A phenylalanine on a helix, next to an arginine, marked the binding site on the target, a DUF488 domain-containing protein from Bacillota. The binder was a 124-residue nanobody, with residues numbered sequentially along each chain shown. All structures and outcomes were computed, so they are plausible predictions that no experiment has verified.

Target sequence: MKGKLYLSYFAKLKQGKGKKISMAQFNPKWLKEGDIDLHLKELAPSRDLLLDYKYRKLSWDKYTERYLKQLNNFNRYKNGQLQTRSDLDRLLEYLDNGEDVTLYCFERNGEQCHRYILGDIIKRFGYEVGEI

Starting binder: QVQLQQSGGGLVQAGGSLRLSCAASGRNARFFLAGWFRQAPGKEREFVGGINAITLDKTYADSVRGRFTISRDDAKATVYLQMNSLKPEDTAVYYCATRSYTGSGNGERYYDIWGQGTQVTVSS

That phenylalanine, Phe125, lay against the binder's CDR1 and CDR2 loops. Binder Arg30 formed a salt bridge with target Asp96, while Thr102 in CDR3 hydrogen-bonded to target Ser86 and Asp89. Each trial modified the best design so far, called the template.

Trial 1 combined D57R in CDR2 with R109E in CDR3. Asp57 had grazed target Lys69, and Arg109 had rested on target Gly80. Placed in the template, the pair left predicted binding where it was and was not kept. Arg57 found no steady partner and Glu109 only brushed Gly80, suggesting that both charges were peripheral.

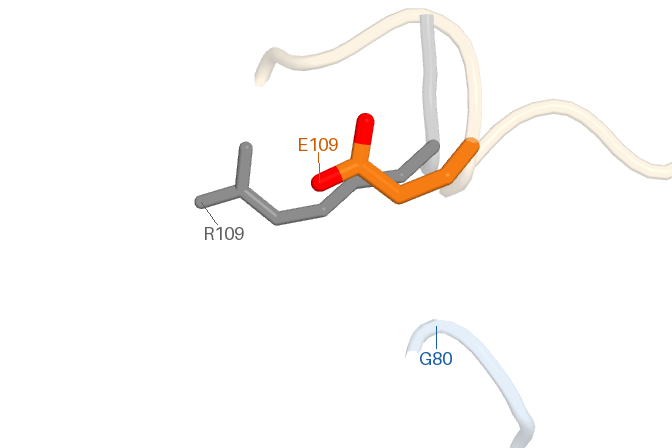
R109E beside target Gly80, with the old side chain in gray, the new one in orange and the target in blue. Throughout, dashed lines are the polar contacts of just the one model drawn; a bond that most other predictions lack is treated as absent in the text.

Trial 2 made I54V in CDR2, where isoleucine had contacted target Leu68 and Asn72. This binder was expected to bind about as avidly as the template, which stayed unchanged. Valine kept Asn72 and gained a backbone hydrogen bond to target Arg124, perhaps offsetting the loss of Leu68.

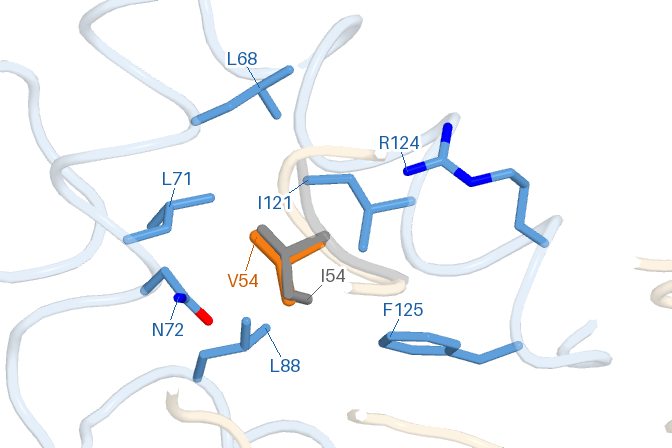
I54V among target Leu68, Asn72, Leu88, Arg124 and Phe125.

Trial 3 tested R109M, replacing the arginine that lay against target Gly80. Modelled association was on par with the template, and the substitution was set aside. Methionine made the same contact, which apparently needed no positive charge.

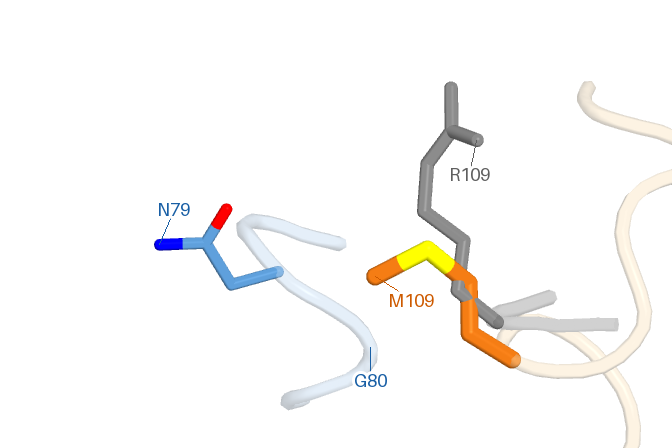
R109M near target Asn79 and Gly80.

Trial 4 paired R30Y in CDR1 with I54L. Besides its salt bridge to Asp96, Arg30 had contacted target Phe125 and hydrogen-bonded to target Tyr127; Ile54 had met target Leu68 and Asn72. The substitutions shifted predicted binding unfavorably and were dropped. Tyr30 offered only a hydrogen bond to Asp96, while Leu54 reached target Leu71, Asn72, Leu88 and Phe125. Losing the arginine's interactions may have outweighed the new packing, although neither substitution was tested alone.

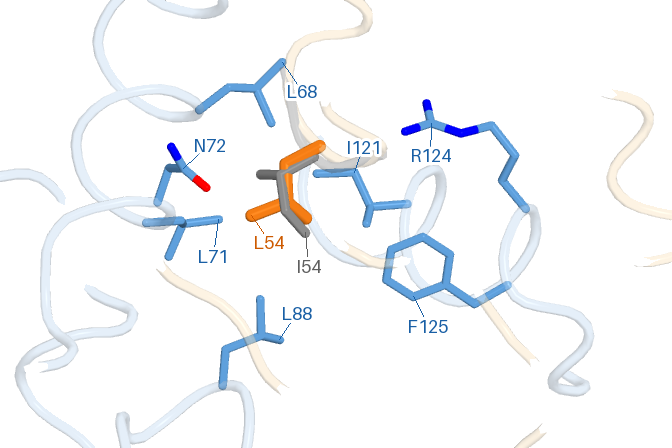
I54L among target Leu68, Leu71, Asn72, Leu88 and Phe125.

Trial 5 introduced Y101Q in CDR3, where tyrosine had lain across target Leu82, Arg85 and Asp89. The variant was predicted to bind as avidly as the template and did not replace it. Glutamine retained Leu82 and Asp89, so the ring and its Arg85 contact seemed dispensable.

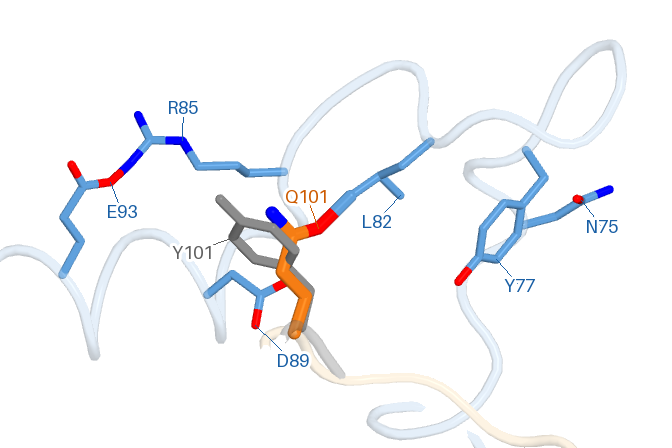
Y101Q beside target Leu82, Arg85 and Asp89.

Trial 6 made S104Q at a CDR3 serine that had lightly touched target Asn72. Computed association matched that of the template, which was retained. Gln104 hydrogen-bonded to target Asn73, and binder Tyr110 reached target Gly80. The new bond may simply have replaced one with water.

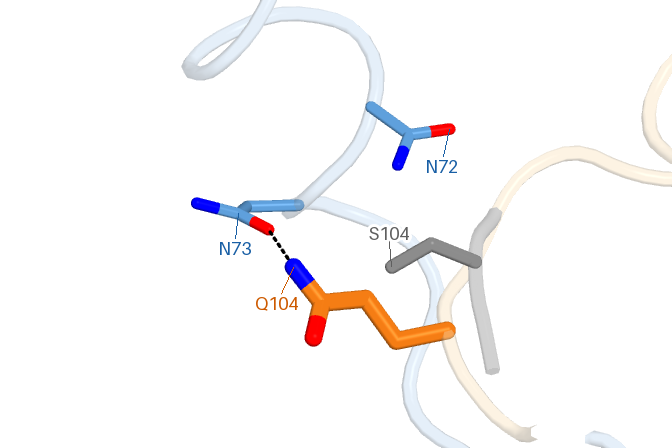
S104Q near target Asn72 and Asn73.

Trial 7 tested A53W in CDR2. Alanine had touched target Phe125 and made a backbone hydrogen bond to target Arg124. The substitution shifted predicted binding favorably, and this design became the template. Tryptophan preserved the bond and packed against both residues. Its broad ring probably covered the neighboring arginine and phenylalanine as a methyl group could not.

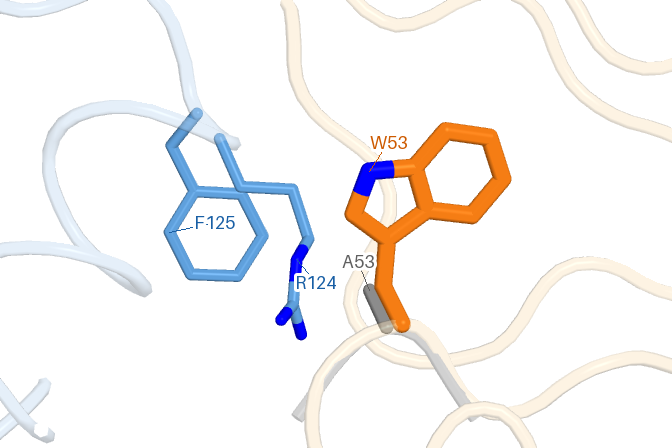
A53W beside target Arg124 and Phe125.

Trial 8 combined T55I in CDR2 with G103V in CDR3. Thr55 had rested on target Leu68 and Lys69, and Gly103 had skimmed target Asn72 and Phe74. The variant was expected to bind less avidly than the template and was discarded. Ile55 added contact with Asn72, and binder Arg30 with target Tyr127. Val103 met target Tyr77, against which binder Arg99 no longer packed. A side chain at 103 may have disturbed CDR3, but its effect was not isolated.

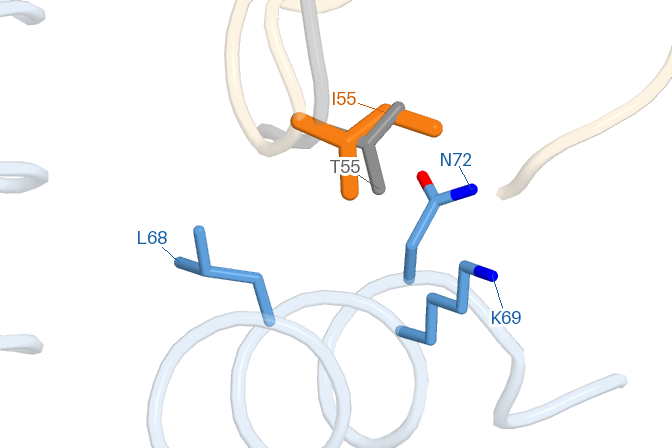
T55I beside target Leu68, Lys69 and Asn72.

Trial 9 made F31R in CDR1, T55S and T102L. Phe31 had grazed target Phe125, Thr55 had contacted target Leu68 and Lys69, and Thr102 had hydrogen-bonded to target Ser86 and Asp89 while touching Leu88. Predicted association was disfavored relative to the template, which stood. Arg31 engaged target Asp96 and Tyr127, but binder Arg30 lost its bonds to both. Ser55 kept only Leu68. Leu102 still packed, but hydrogen-bonded only through backbone, to target Asn75 and Asp89. The missing hydroxyl at 102 and competition between the arginines were both plausible costs.

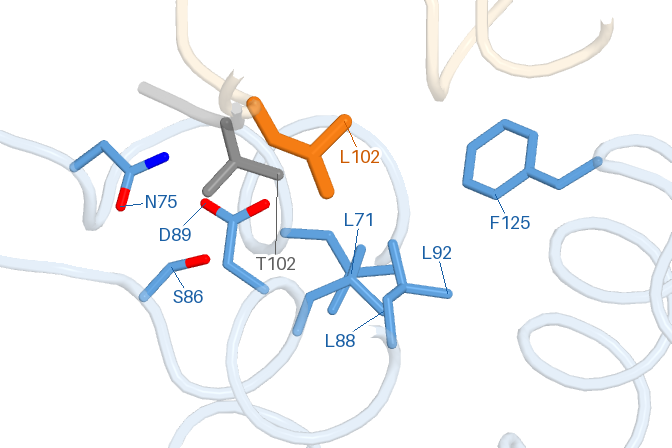
T102L among target Asn75, Ser86, Leu88 and Asp89.

Trial 10 introduced R27K in CDR1, N52D in CDR2 and S104I. Arg27 had hydrogen-bonded to the backbone of target Asp96, Asn52 had bonded to target Asn72, and Ser104 had brushed target Asn72 through Phe74. Together they shifted modelled binding unfavorably and were not kept. Lys27 scarcely reached Asp96, Asp52 kept its bond, Ile104 lay against Asn72, and binder Thr102 gained a bond to target Asn75. The lost Arg27 bond or the cost of partly burying a charge at 52 might have been responsible.

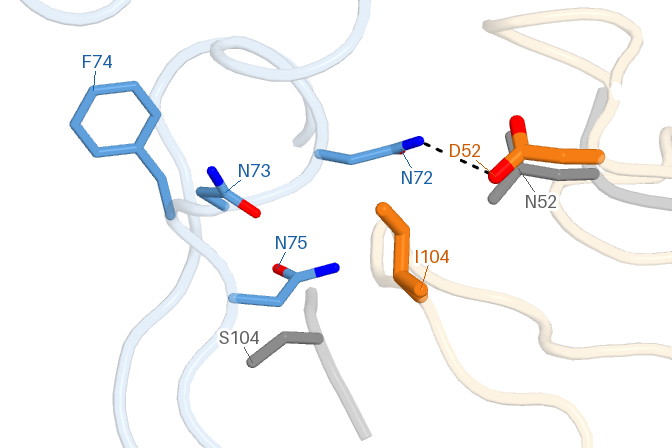
S104I and N52D near target Asn72, Asn73, Phe74 and Asn75.

Trial 11 paired F32P in CDR1 with Y101V. Phe32 had contacted target Leu92 and Phe125, and Tyr101 had contacted target Leu82 and Asp89. This binder was predicted to bind more avidly than the template and replaced it. Pro32 only skimmed Phe125, whereas Val101 kept the tyrosine's partners and added target Asn75, to which binder Thr102 gained a hydrogen bond. The smaller residues may have let CDR3 settle closer, although neither could be credited separately.

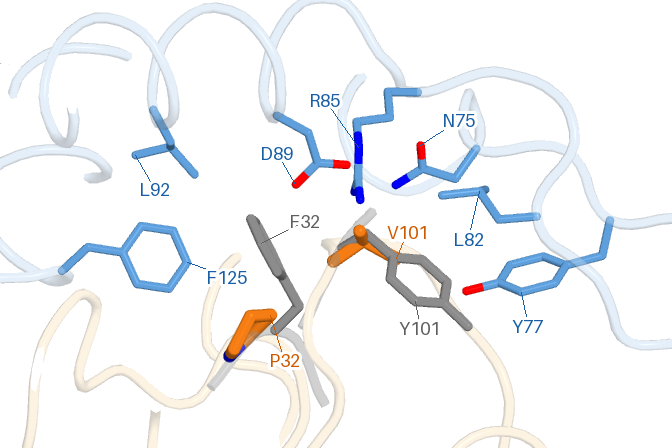
Y101V and F32P with target Asn75, Leu82, Asp89, Leu92 and Phe125.

Trial 12 combined R27L, I54D and V101D. Arg27 had grazed target Asp96 and Asn97. Ile54 by then sat among target Leu68, Leu88, Ile121 and Phe125, and Val101 against target Asn75, Leu82 and Asp89. Computed association was strongly disfavored relative to the template, which was retained. The variant could not be placed reliably on the target, so its contacts were unknown. Aspartate was probably ill suited both to the hydrophobic pocket around 54 and to a position beside Asp89.

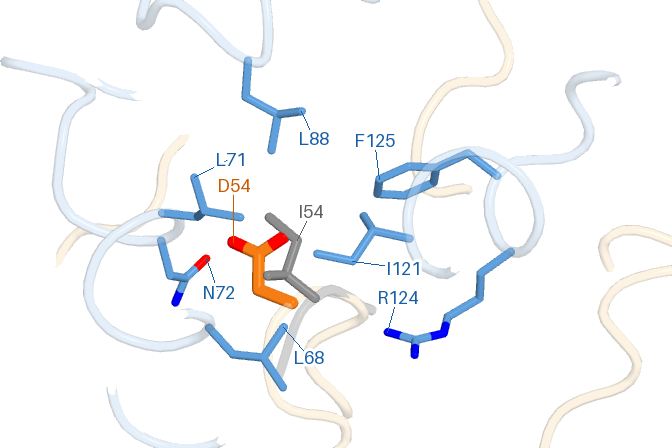
I54D, laid onto the template's pose, among target Leu68, Leu88, Ile121 and Phe125.

Trial 13 made G105S at a CDR3 glycine with no stable target contact. It left predicted binding essentially unchanged and was not carried forward. Serine likewise found no partner, consistent with a position outside the interface.

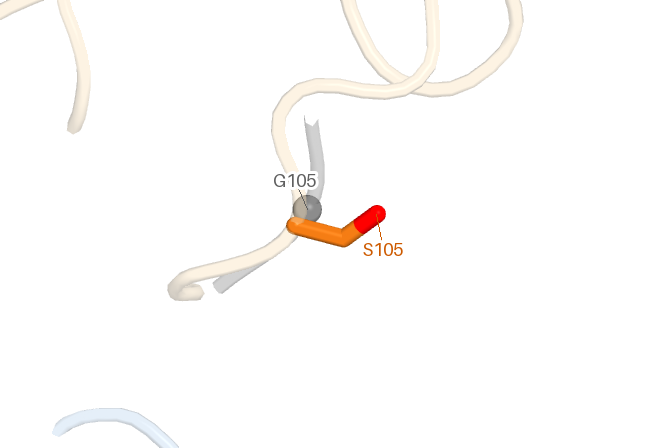
G105S, with no target residue close enough to be drawn.

Trial 14 tested W53A, T102S and G103Y. Trp53 had covered target Arg124 and Phe125, Thr102 had bonded to target Asn75, Ser86 and Asp89, and Gly103 had brushed target Asn72 and Asn75. The variant was expected to bind far less avidly than the template and was rejected. Ala53 no longer packed against Arg124, Ser102 lost the bonds to Asn75 and Ser86, and Tyr103 met target Tyr77. Binder Ile54 and Thr55 also lost packing. Given trial 7, removing tryptophan probably contributed, and the CDR3 changes may have added to the cost.

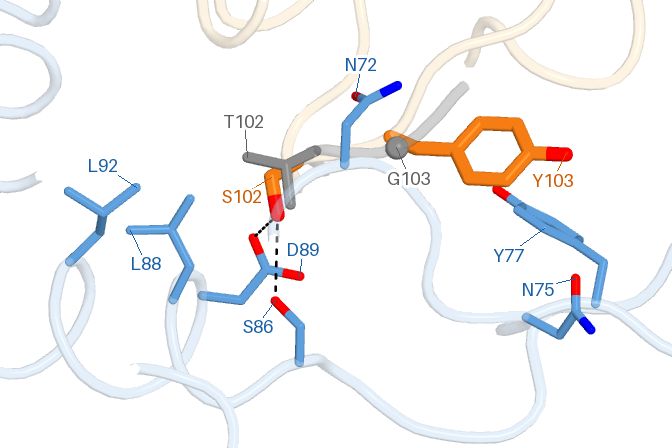
T102S and G103Y near target Asn75, Tyr77, Ser86 and Asp89.

Trial 15 made N52S, I54V and D57I in CDR2. Asn52 had bonded to target Asn72, Ile54 had occupied the hydrophobic pocket, and Asp57 had lacked a steady partner. Predicted association was favored over the template, and all three were carried forward. Ser52 kept the bond, Val54 contacted target Asn72, Leu88 and Phe125, and Ile57 lay against target Lys69. Because I54V alone had been neutral in an earlier template, the gain may have involved the smaller residue at 52 or isoleucine packing along the lysine's aliphatic stem.

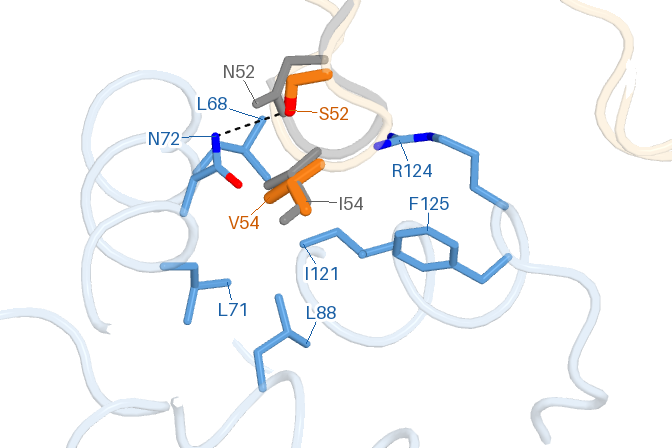
I54V and N52S with target Leu68, Asn72, Leu88, Arg124 and Phe125.

Trial 16 combined W53G, V101R and T102P. Trp53 had covered target Arg124 and Phe125, Val101 had touched target Asn75, Leu82 and Asp89, and Thr102 had bonded to Asn75 and Asp89. The substitutions caused a large unfavorable shift in predicted binding and were dropped. Gly53 kept only its backbone bond, and binder Val54 lost its own to Arg124. Arg101 formed a salt bridge with target Glu93 but approached the like charge of target Arg85. Pro102, lacking a hydroxyl and an amide hydrogen, no longer bonded to Asp89. These costs probably outweighed the new salt bridge.

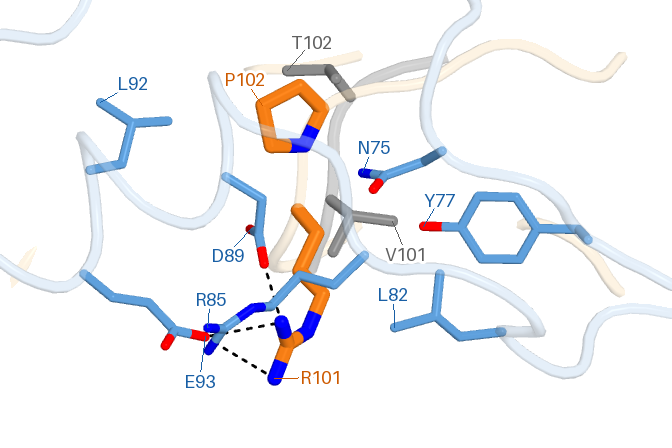
T102P and V101R among target Asn75, Arg85, Asp89 and Glu93.

The best design came from trial 15 and carried F32P, N52S, A53W, I54V, D57I and Y101V. It was predicted to bind far better than the starting binder, with a confidently modelled interface.

Final binder: QVQLQQSGGGLVQAGGSLRLSCAASGRNARFPLAGWFRQAPGKEREFVGGISWVTLIKTYADSVRGRFTISRDDAKATVYLQMNSLKPEDTAVYYCATRSVTGSGNGERYYDIWGQGTQVTVSS

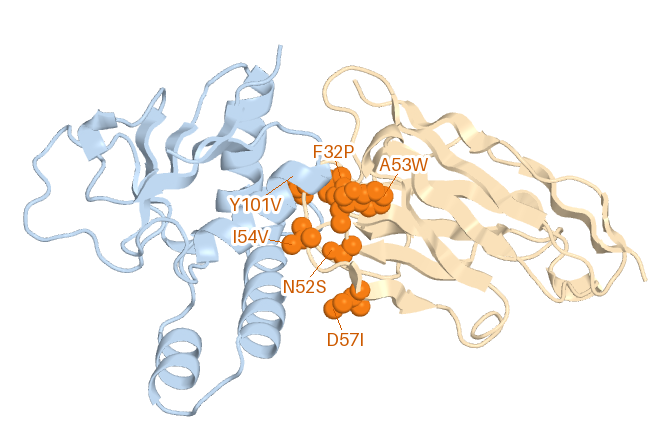
The whole final complex, with the target in pale blue, the binder in pale orange and side chains that differ from the start as orange spheres.

Overall, the predictions favored a large aromatic residue at binder position 53, covering target Arg124 and Phe125; this was the only gain isolated to one substitution. They also favored valine or isoleucine at 54 in the hydrophobic pocket, arginine at 30 against target Asp96 and Tyr127, and threonine at 102 bonding to target Asn75 and Asp89. Proline at 32 with valine at 101, and serine at 52 with isoleucine at 57, belonged to favorable combinations, while 105 and 109 tolerated the changes tried. The features to avoid, all inferred from combined substitutions, were charge at 54 or 101, a small residue at 53, bulk at 103, and loss of the bonds made by binder Arg30 and Thr102.